Engineer: The target is a DOD-type homing endonuclease domain-containing protein from a marine metagenome, possibly just one domain of it.

Target sequence: MYDYYIVGFLYNKGYVDLIRGAVRVQCQDHDILEYIKQVLGKGSIHGNILRIYDKDIADKVSYYRRLDISAIPPEEFCNFVRGYFDAHGCVYVRQDKYAQVTMTLRRDFAYYIQNILIFNGIESIVKPLKSSFQLTVSKRVAIEKFKAFIYRDSVCRMESKHSRLFSV

Starting minibinder: MSKKEKERGRLIIDLMNALLKAMTHDEEGLKKFKKFQKELAAAKNLKDLYKILEEVKEAGQEEIYKDFKERADKLDAQ

In silico complex, binder last:
Amino acid sequence: MYDYYIVGFLYNKGYVDLIRGAVRVQCQDHDILEYIKQVLGKGSIHGNILRIYDKDIADKVSYYRRLDISAIPPEEFCNFVRGYFDAHGCVYVRQDKYAQVTMTLRRDFAYYIQNILIFNGIESIVKPLKSSFQLTVSKRVAIEKFKAFIYRDSVCRMESKHSRLFSV
Amino acid sequence: MSKKEKERGRLIIDLMNALLKAMTHDEEGLKKFKKFQKELAAAKNLKDLYKILEEVKEAGQEEIYKDFKERADKLDAQ
């Protein structure tokens, strides 16, 4: 059983050294680092960096990056998307007080996230950038659904992004 | 959510992802995929799903149709 928030957060974040059995995660939100340490069961936090020396944990975290998204249980989609959003998402609050959420992703992964969102009634746009793709949630109704979806019964979240989304 | 509703949801998302992998190699395929994506997101029951599966077959995705029709039939029999 995986913690799918952490699967999403570490999906394309952090450093893994399989030879030494090391994991290193940098995050400005110390509560997230403490949560990861609690769930993985090991590590030390100095500054904004969690370091773990454990071969089994390094293998596990390495596997998150190869996990087939289609294998994620539907009831865990909100946790997976929240983790990824906290690690890689951006919140823009416009002058007209609209919130906009963006995530920059590889092409297939962008469409996988879009599949999850539209399955949950959340409209989004995927468009190409120079070397990646951008998923955007910008309609007011979609933003409200997105907030409800990812923060329902959440145990762990990045407070800075949560505060920005709820400031409008 | 009931067990049957959860299994239908899994089937729908798996079908979306299978179509994504199979159809999005060019712009025409991507447009067809987006149509299926919207239809699958709007599906409310197994009748809707069976209609969409027939469209998948008509679009030339025979292997996906066969696999997911079998899964839908199993779910319908519960």

Analyst: All structures and binding effects discussed here are inferred by computation, not measured.

Engineer: What happens with I13Y, K21D and H25Y in the binder's first helix and the following loop?

Analyst: This mutant is predicted to improve binding. I13 rests against the target's F77, N115 and F119, and the larger Y13 also reaches I116. K21 only grazes the target's D68, whereas D21 hydrogen-bonds to its Y112. H25 brushes target R107, and Y25 finds no steady partner. Fuller packing and the new bond plausibly outweigh a few contacts lost elsewhere, though no substitution can be credited alone. All three enter the working design.

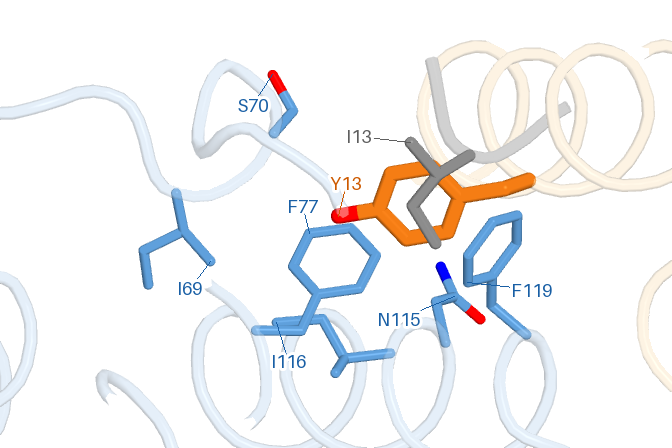
I13Y is shown near target F77, N115, I116 and F119, with the old side chain gray, the new one orange and target residues blue. Throughout, dashed lines are the polar contacts of just the one model drawn; the text goes by what most predictions agree on, which may be fewer bonds.

Engineer: How about E5D and G9N, earlier in that helix?

Analyst: Predicted binding stays about the same. Neither glutamate nor aspartate at position 5 holds on to the target. G9 hardly reaches the target's F119, and N9 settles against it, but to no evident benefit. Neither substitution is kept.

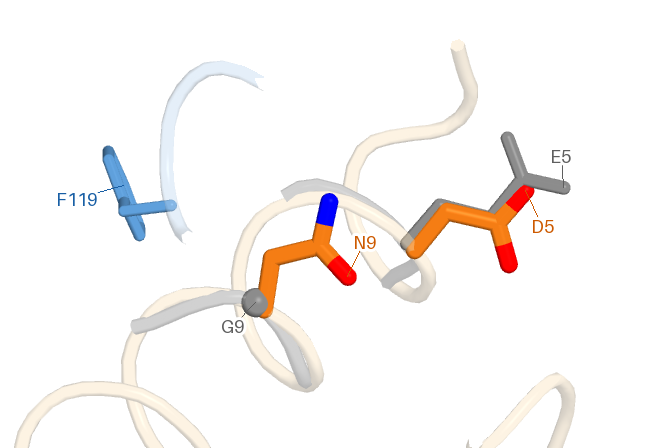
G9N and E5D are shown with the target's F119.

Engineer: And Y13M with D21E?

Analyst: That pair is predicted to impair binding sharply. M13 touches the same target residues as Y13, and E21 keeps the hydrogen bond to target Y112 while also leaning on it. Elsewhere, binder M16 loses target I118 and binder F33 loses target Y111, although other contacts form. This does not readily explain so large a drop; perhaps a flexible methionine fills the site less well than a rigid ring. Y13 and D21 stay.

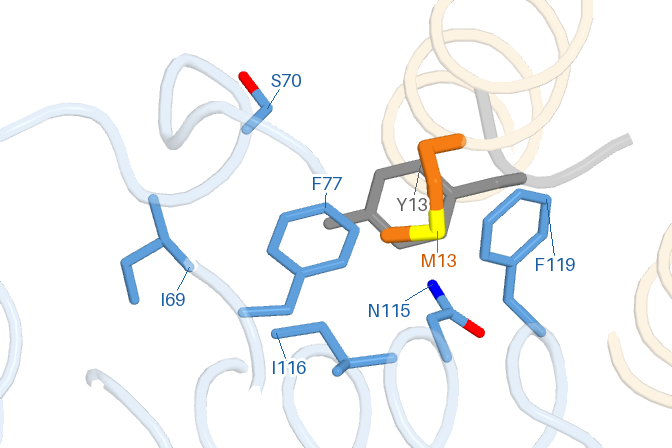
Y13M is shown among target I69, S70, F77, N115, I116 and F119.

Engineer: What do Y13F, M16L and, in the second helix, L30H do?

Analyst: They are predicted to impair binding severely, and no reliable bound structure emerges. In the working design, Y13 sits by the target's F77 and F119, M16 lies against its N115 and I118, and L30 covers its Y111. The mutant removes a hydroxyl, introduces a branch and makes a greasy contact polar, all at once, so the cause is unresolved. It is set aside.

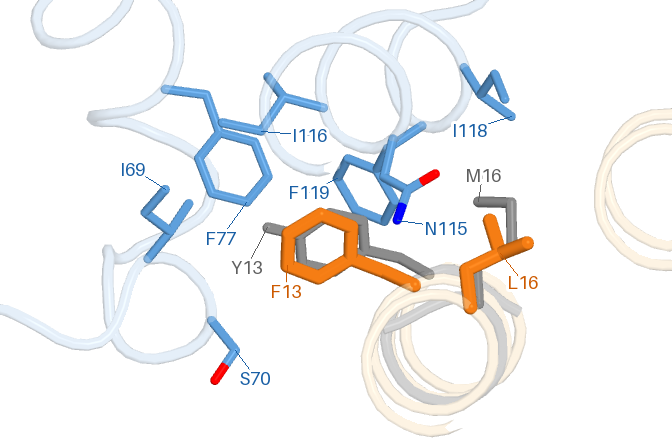
Y13F and M16L are shown with target residues including F77, N115, I118 and F119.

Engineer: What about K34Y alone, in the second helix?

Analyst: A large loss of binding is predicted. K34 only skims the target's Y111, while Y34 lies against it and forms a hydrogen bond. That looks favorable, so the contacts do not account for the result. One possibility is crowding, since the binder's L20 and L30 already occupy Y111. The working design is unchanged.

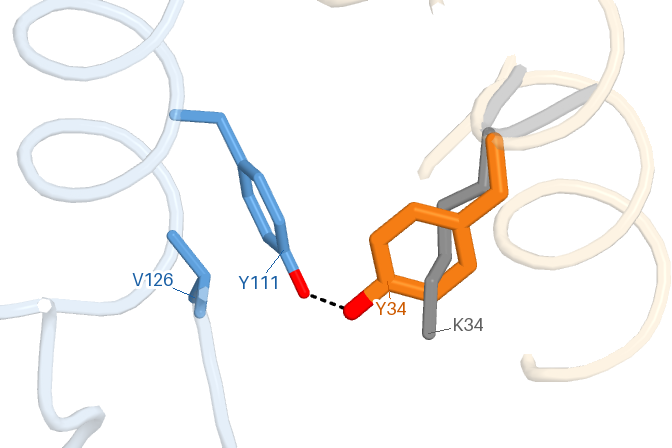
K34Y is shown beside target Y111 and V126.

Engineer: Suppose the first helix takes Y13F, N17Y and L20M.

Analyst: The combination is predicted to impair binding greatly. F13 retains the target contacts of Y13 and adds Y112, and M20 touches target Y111 and Y112 as leucine does. Y17 stays against target S70 and Y112 but lacks the asparagine's hydrogen bond to N115, and the binder's D21 loses its bond to Y112. Those polar losses may matter more than the contacts gained elsewhere, including bonds from binder R10 to the target backbone. None of it is carried forward.

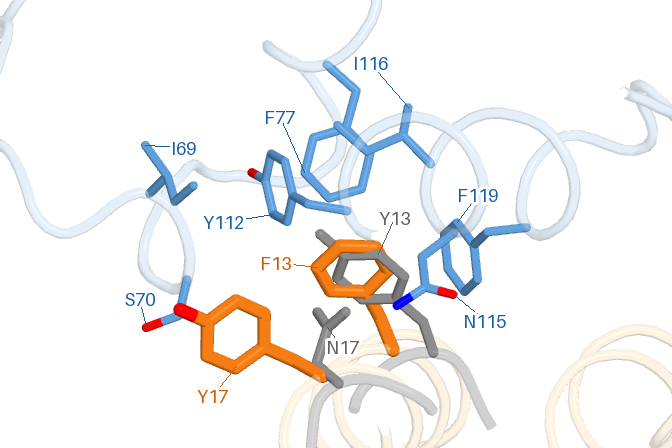
Y13F and N17Y are shown with target residues including S70, F77, Y112 and N115.

Engineer: What if L20A accompanies K34Y?

Analyst: Together they are predicted to improve binding. L20 spans the target's Y111 and Y112, while the small A20 touches only Y111. Y34 now rests against target Q114, instead of Y111 as it does when leucine is present. Binder R10 also bonds to the backbone of target S70 and I72. Since L20A is the only difference from the K34Y mutant, trimming position 20 probably makes room for the tyrosine to sit well, though alanine might also help by itself. Both join the working design.

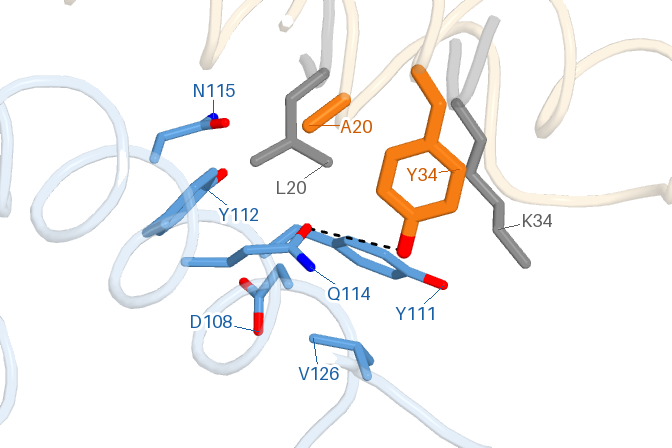
L20A and K34Y are shown with target residues including Y111, Y112 and Q114.

Engineer: How does M16H fare in the first helix?

Analyst: It is predicted to impair binding drastically, leaving no dependable placement on the target. M16 lies along the target's N115 and I118, with a backbone hydrogen bond to N115. Histidine has the same backbone, so the likely trouble is a stiff, polar ring where a pliable, nonpolar chain fits. Methionine stays.

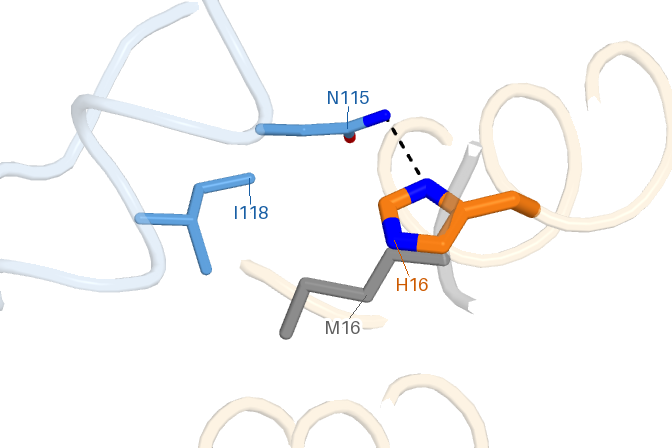
M16H is shown next to target N115 and I118.

Engineer: And G9N by itself?

Analyst: It makes little difference to predicted binding. N9 again meets the target's F119, which glycine scarcely touches, and binder M16 trades target I118 for F119. This edge of the interface seems to accept a side chain without rewarding it, so G9 remains.

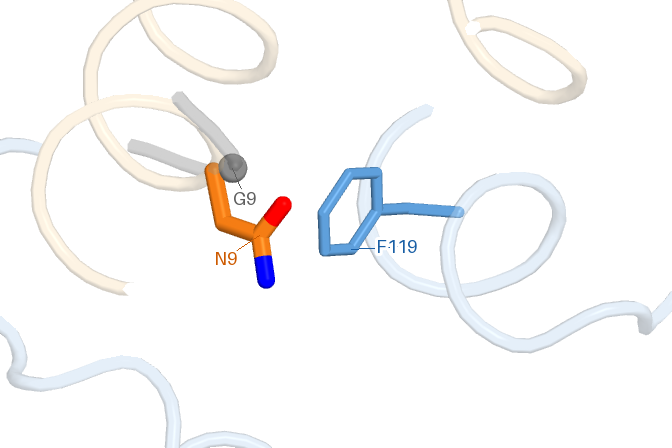
G9N is shown beside target F119.

Engineer: What comes of D14Q, also in the first helix?

Analyst: This substitution is predicted to improve binding. Aspartate and glutamine both make only glancing contact with the target's S70. Binder N17 gains a hydrogen bond to S70, while binder R10 loses its bonds to the target backbone and M16 loses target I118. Removing a negative charge at the rim may help, and glutamine generally suits helices better, but the contacts alone do not settle the reason. Q14 goes into the working design.

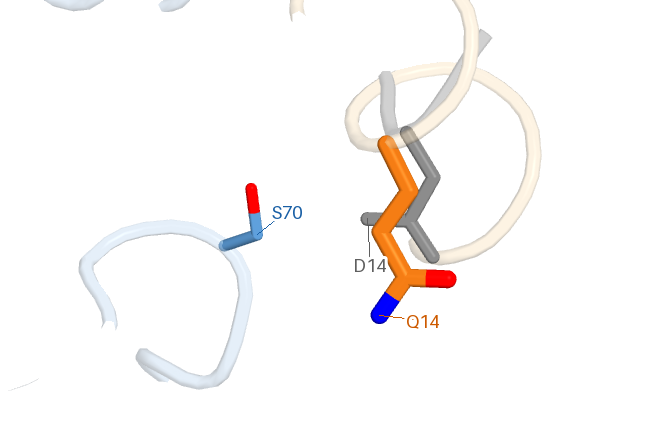
D14Q is shown near target S70.

Engineer: What about N17I with Y34S?

Analyst: The prediction is severely impaired binding, with no trustworthy complex. In the working design, N17 hydrogen-bonds to the target's S70 and N115 and rests on Y112, while Y34 both touches and bonds to its Q114. Isoleucine's side chain cannot form hydrogen bonds, and serine has far less reach than tyrosine. Either loss could be responsible, and neither substitution is kept.

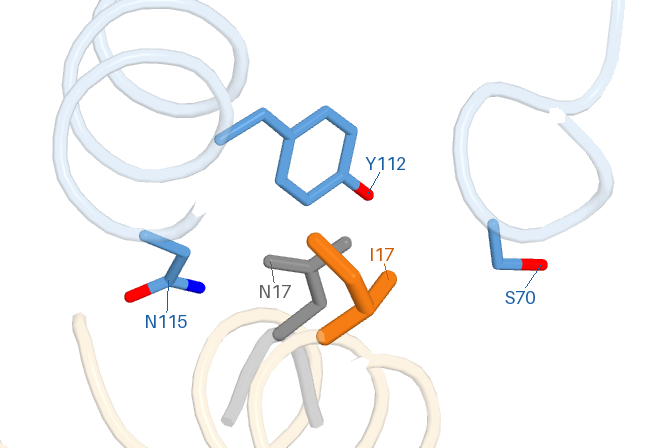
N17I is shown with target S70, Y112 and N115.

Engineer: How do N17S, T24Q and L30F turn out?

Analyst: They are predicted to impair binding heavily, and the binder is modelled in a different position. N17 bonds to the target's S70 and N115, loop residue T24 bonds to its R107, and L30 covers its Y111. In the mutant, S17 instead meets target K13 and H88, Q24 bonds to G89 and S160, and F30 lies among V91, S160, K161 and R164. The move suggests that the original site has lost its hold, so the working design stands.

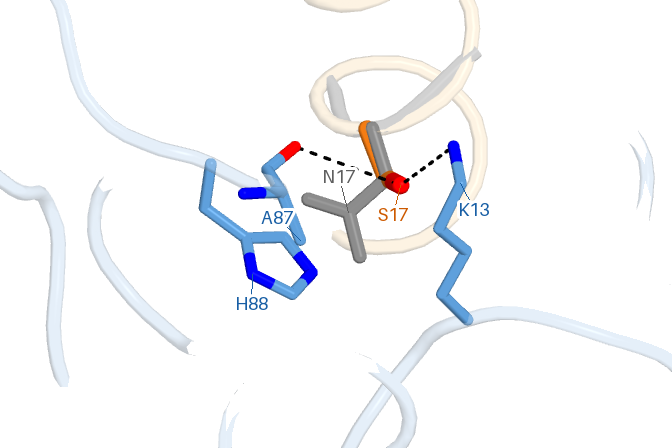
N17S is shown near target K13, A87 and H88, with the old binder laid onto the new pose.

Engineer: And R10M, A20M and Y34F together?

Analyst: Binding is predicted to suffer badly, and the binder cannot be placed with confidence. R10 only brushes the target's P73 and P74 in the working design. A20M restores bulk beside target Y111, and Y34F removes the hydroxyl available for bonding to target Q114. Renewed crowding would fit the earlier results at position 20, but no single cause is isolated. All three are dropped.

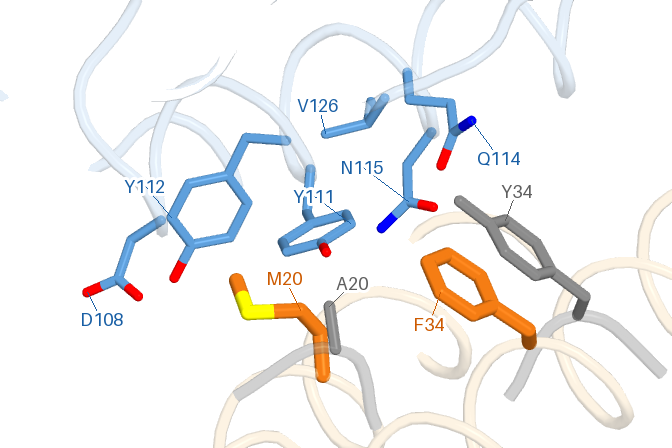
A20M and Y34F are shown with target residues including Y111, Y112 and Q114.

Engineer: What is the effect of R10K, I12L and Q37L?

Analyst: This mutant is predicted to impair binding strongly and yields no credible bound arrangement. The first two are conservative swaps, at R10 near the target's P73 and P74 and at I12 against its F119. Q37, in the second helix, hydrogen-bonds to target Q114 and N115, which a leucine side chain cannot do. That makes Q37L the natural suspect, though the others may contribute. Nothing is adopted.

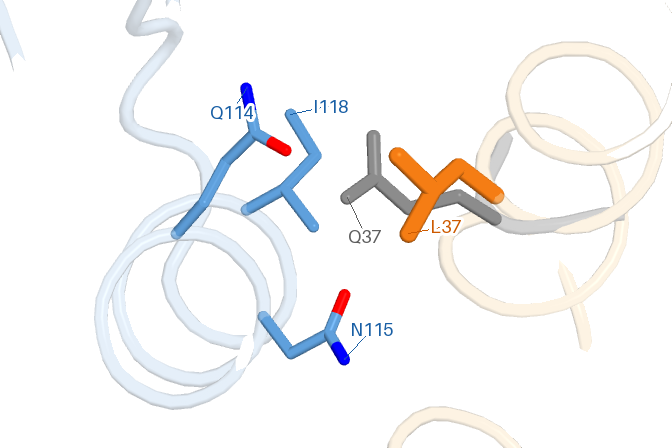
Q37L is shown by target Q114, N115 and I118, with the mutant laid onto the earlier design's pose.

Engineer: What does Q37R do alone?

Analyst: It is predicted to impair binding substantially. Like glutamine, R37 bonds to the target's Q114 and N115 and touches I118, and it also presses against Q114. However, binder Y34 loses its hold on Q114, and binder A41 loses target I118. The longer, charged side chain apparently keeps its own contacts at its neighbors' expense. Q37 stays.

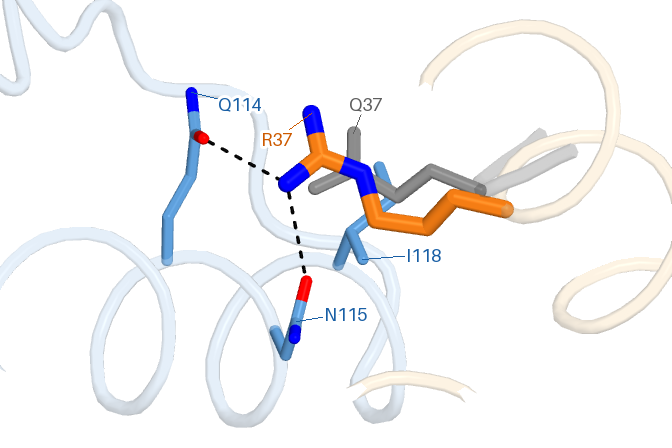
Q37R is shown with target Q114, N115 and I118.

Engineer: How about G9A?

Analyst: Predicted binding is essentially unchanged. The added methyl group reaches the target's F119, which glycine only just approaches. As with asparagine, that extra contact brings no clear gain, and the working design keeps G9.

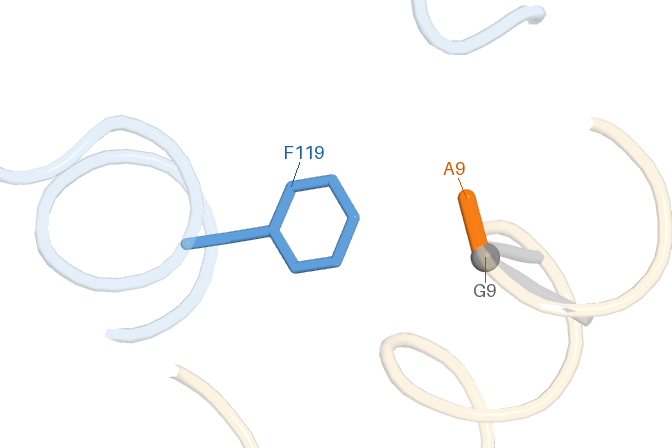
G9A is shown next to target F119.

Engineer: And R10M with T24Y?

Analyst: These are predicted to impair binding markedly, with no convincing complex. R10 has only a faint contact with the target's P73 and P74. T24, by contrast, bonds to target R107 through both backbone and side chain and nestles against Y111. A bulky tyrosine may not fit that spot, although R10M cannot be cleared, since it appears only in mutants that fare poorly. Both are left out.

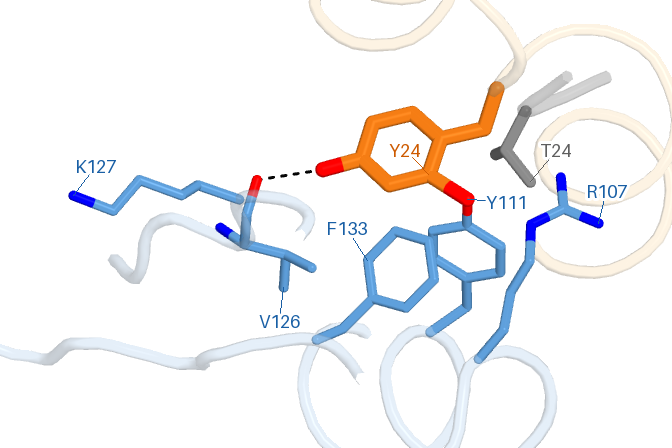
T24Y is shown with target residues including R107, Y111 and V126.

Engineer: What happens with Q37G?

Analyst: Glycine here is predicted to impair binding profoundly, and no well-defined bound structure results. It removes the side chain that bonds to the target's Q114 and N115 and touches I118, and it may loosen the helix too. Taken with leucine and arginine, this suggests that position 37 needs both the polarity and the size of glutamine. Q37 is retained.

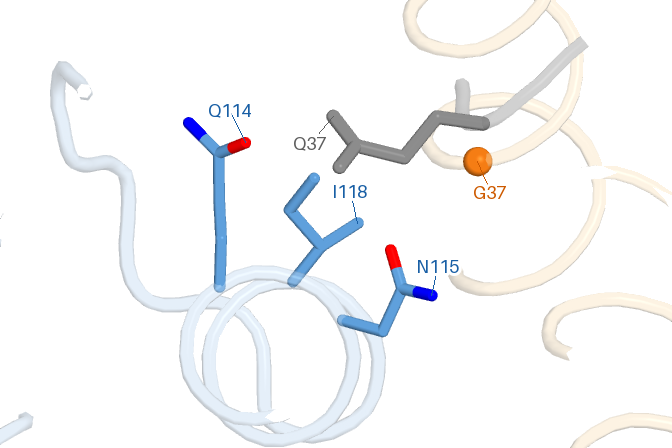
Q37G is shown beside target Q114, N115 and I118.

Engineer: Which design is best overall?

Analyst: The working design carrying I13Y, D14Q, L20A, K21D, H25Y and K34Y. It is predicted to bind far better than the starting design, and its modelled interface is confident.

Final sequence: MSKKEKERGRLIYQLMNALADAMTYDEEGLKKFYKFQKELAAAKNLKDLYKILEEVKEAGQEEIYKDFKERADKLDAQ

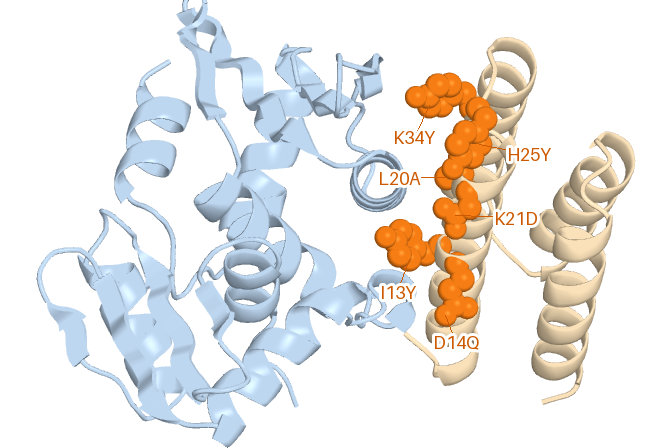
The whole final complex is shown with the target pale blue, the binder pale orange and side chains that differ from the start as orange spheres.

Engineer: So what does this target want from a binder?

Analyst: The predictions favor two helices that cover the target's helical surface from R107 to F119, mixing close packing with well-placed hydrogen bonds.

On the binder's first helix, they favor tyrosine at 13, which lies against target S70, F77, N115 and I116 and bonds to the backbone of Y112 in the final model. Beside it belong a flexible, nonpolar M16 against target N115 and a neutral Q14 at the rim. N17 supplies hydrogen bonds to target S70 and N115, and D21 to Y112. In the loop, the compact, polar T24 holds target R107. The evidence at 13, 17, 21 and 24 comes only from combined substitutions.

On the second helix, the predictions favor Q37 bridging target Q114 and N115, and Y34 against Q114 when paired with a small residue at 20. Nonpolar L30 and F33 cover target Y111, while A41 meets I118 and the first helix's I12 meets F119.

They disfavor histidine at 16, arginine or glycine at 37, and bulk at 20 alongside Y34, and they give no reward for the side chains tried at 9. An added contact is not enough for predicted binding to improve: the side chain also has to suit its neighbors.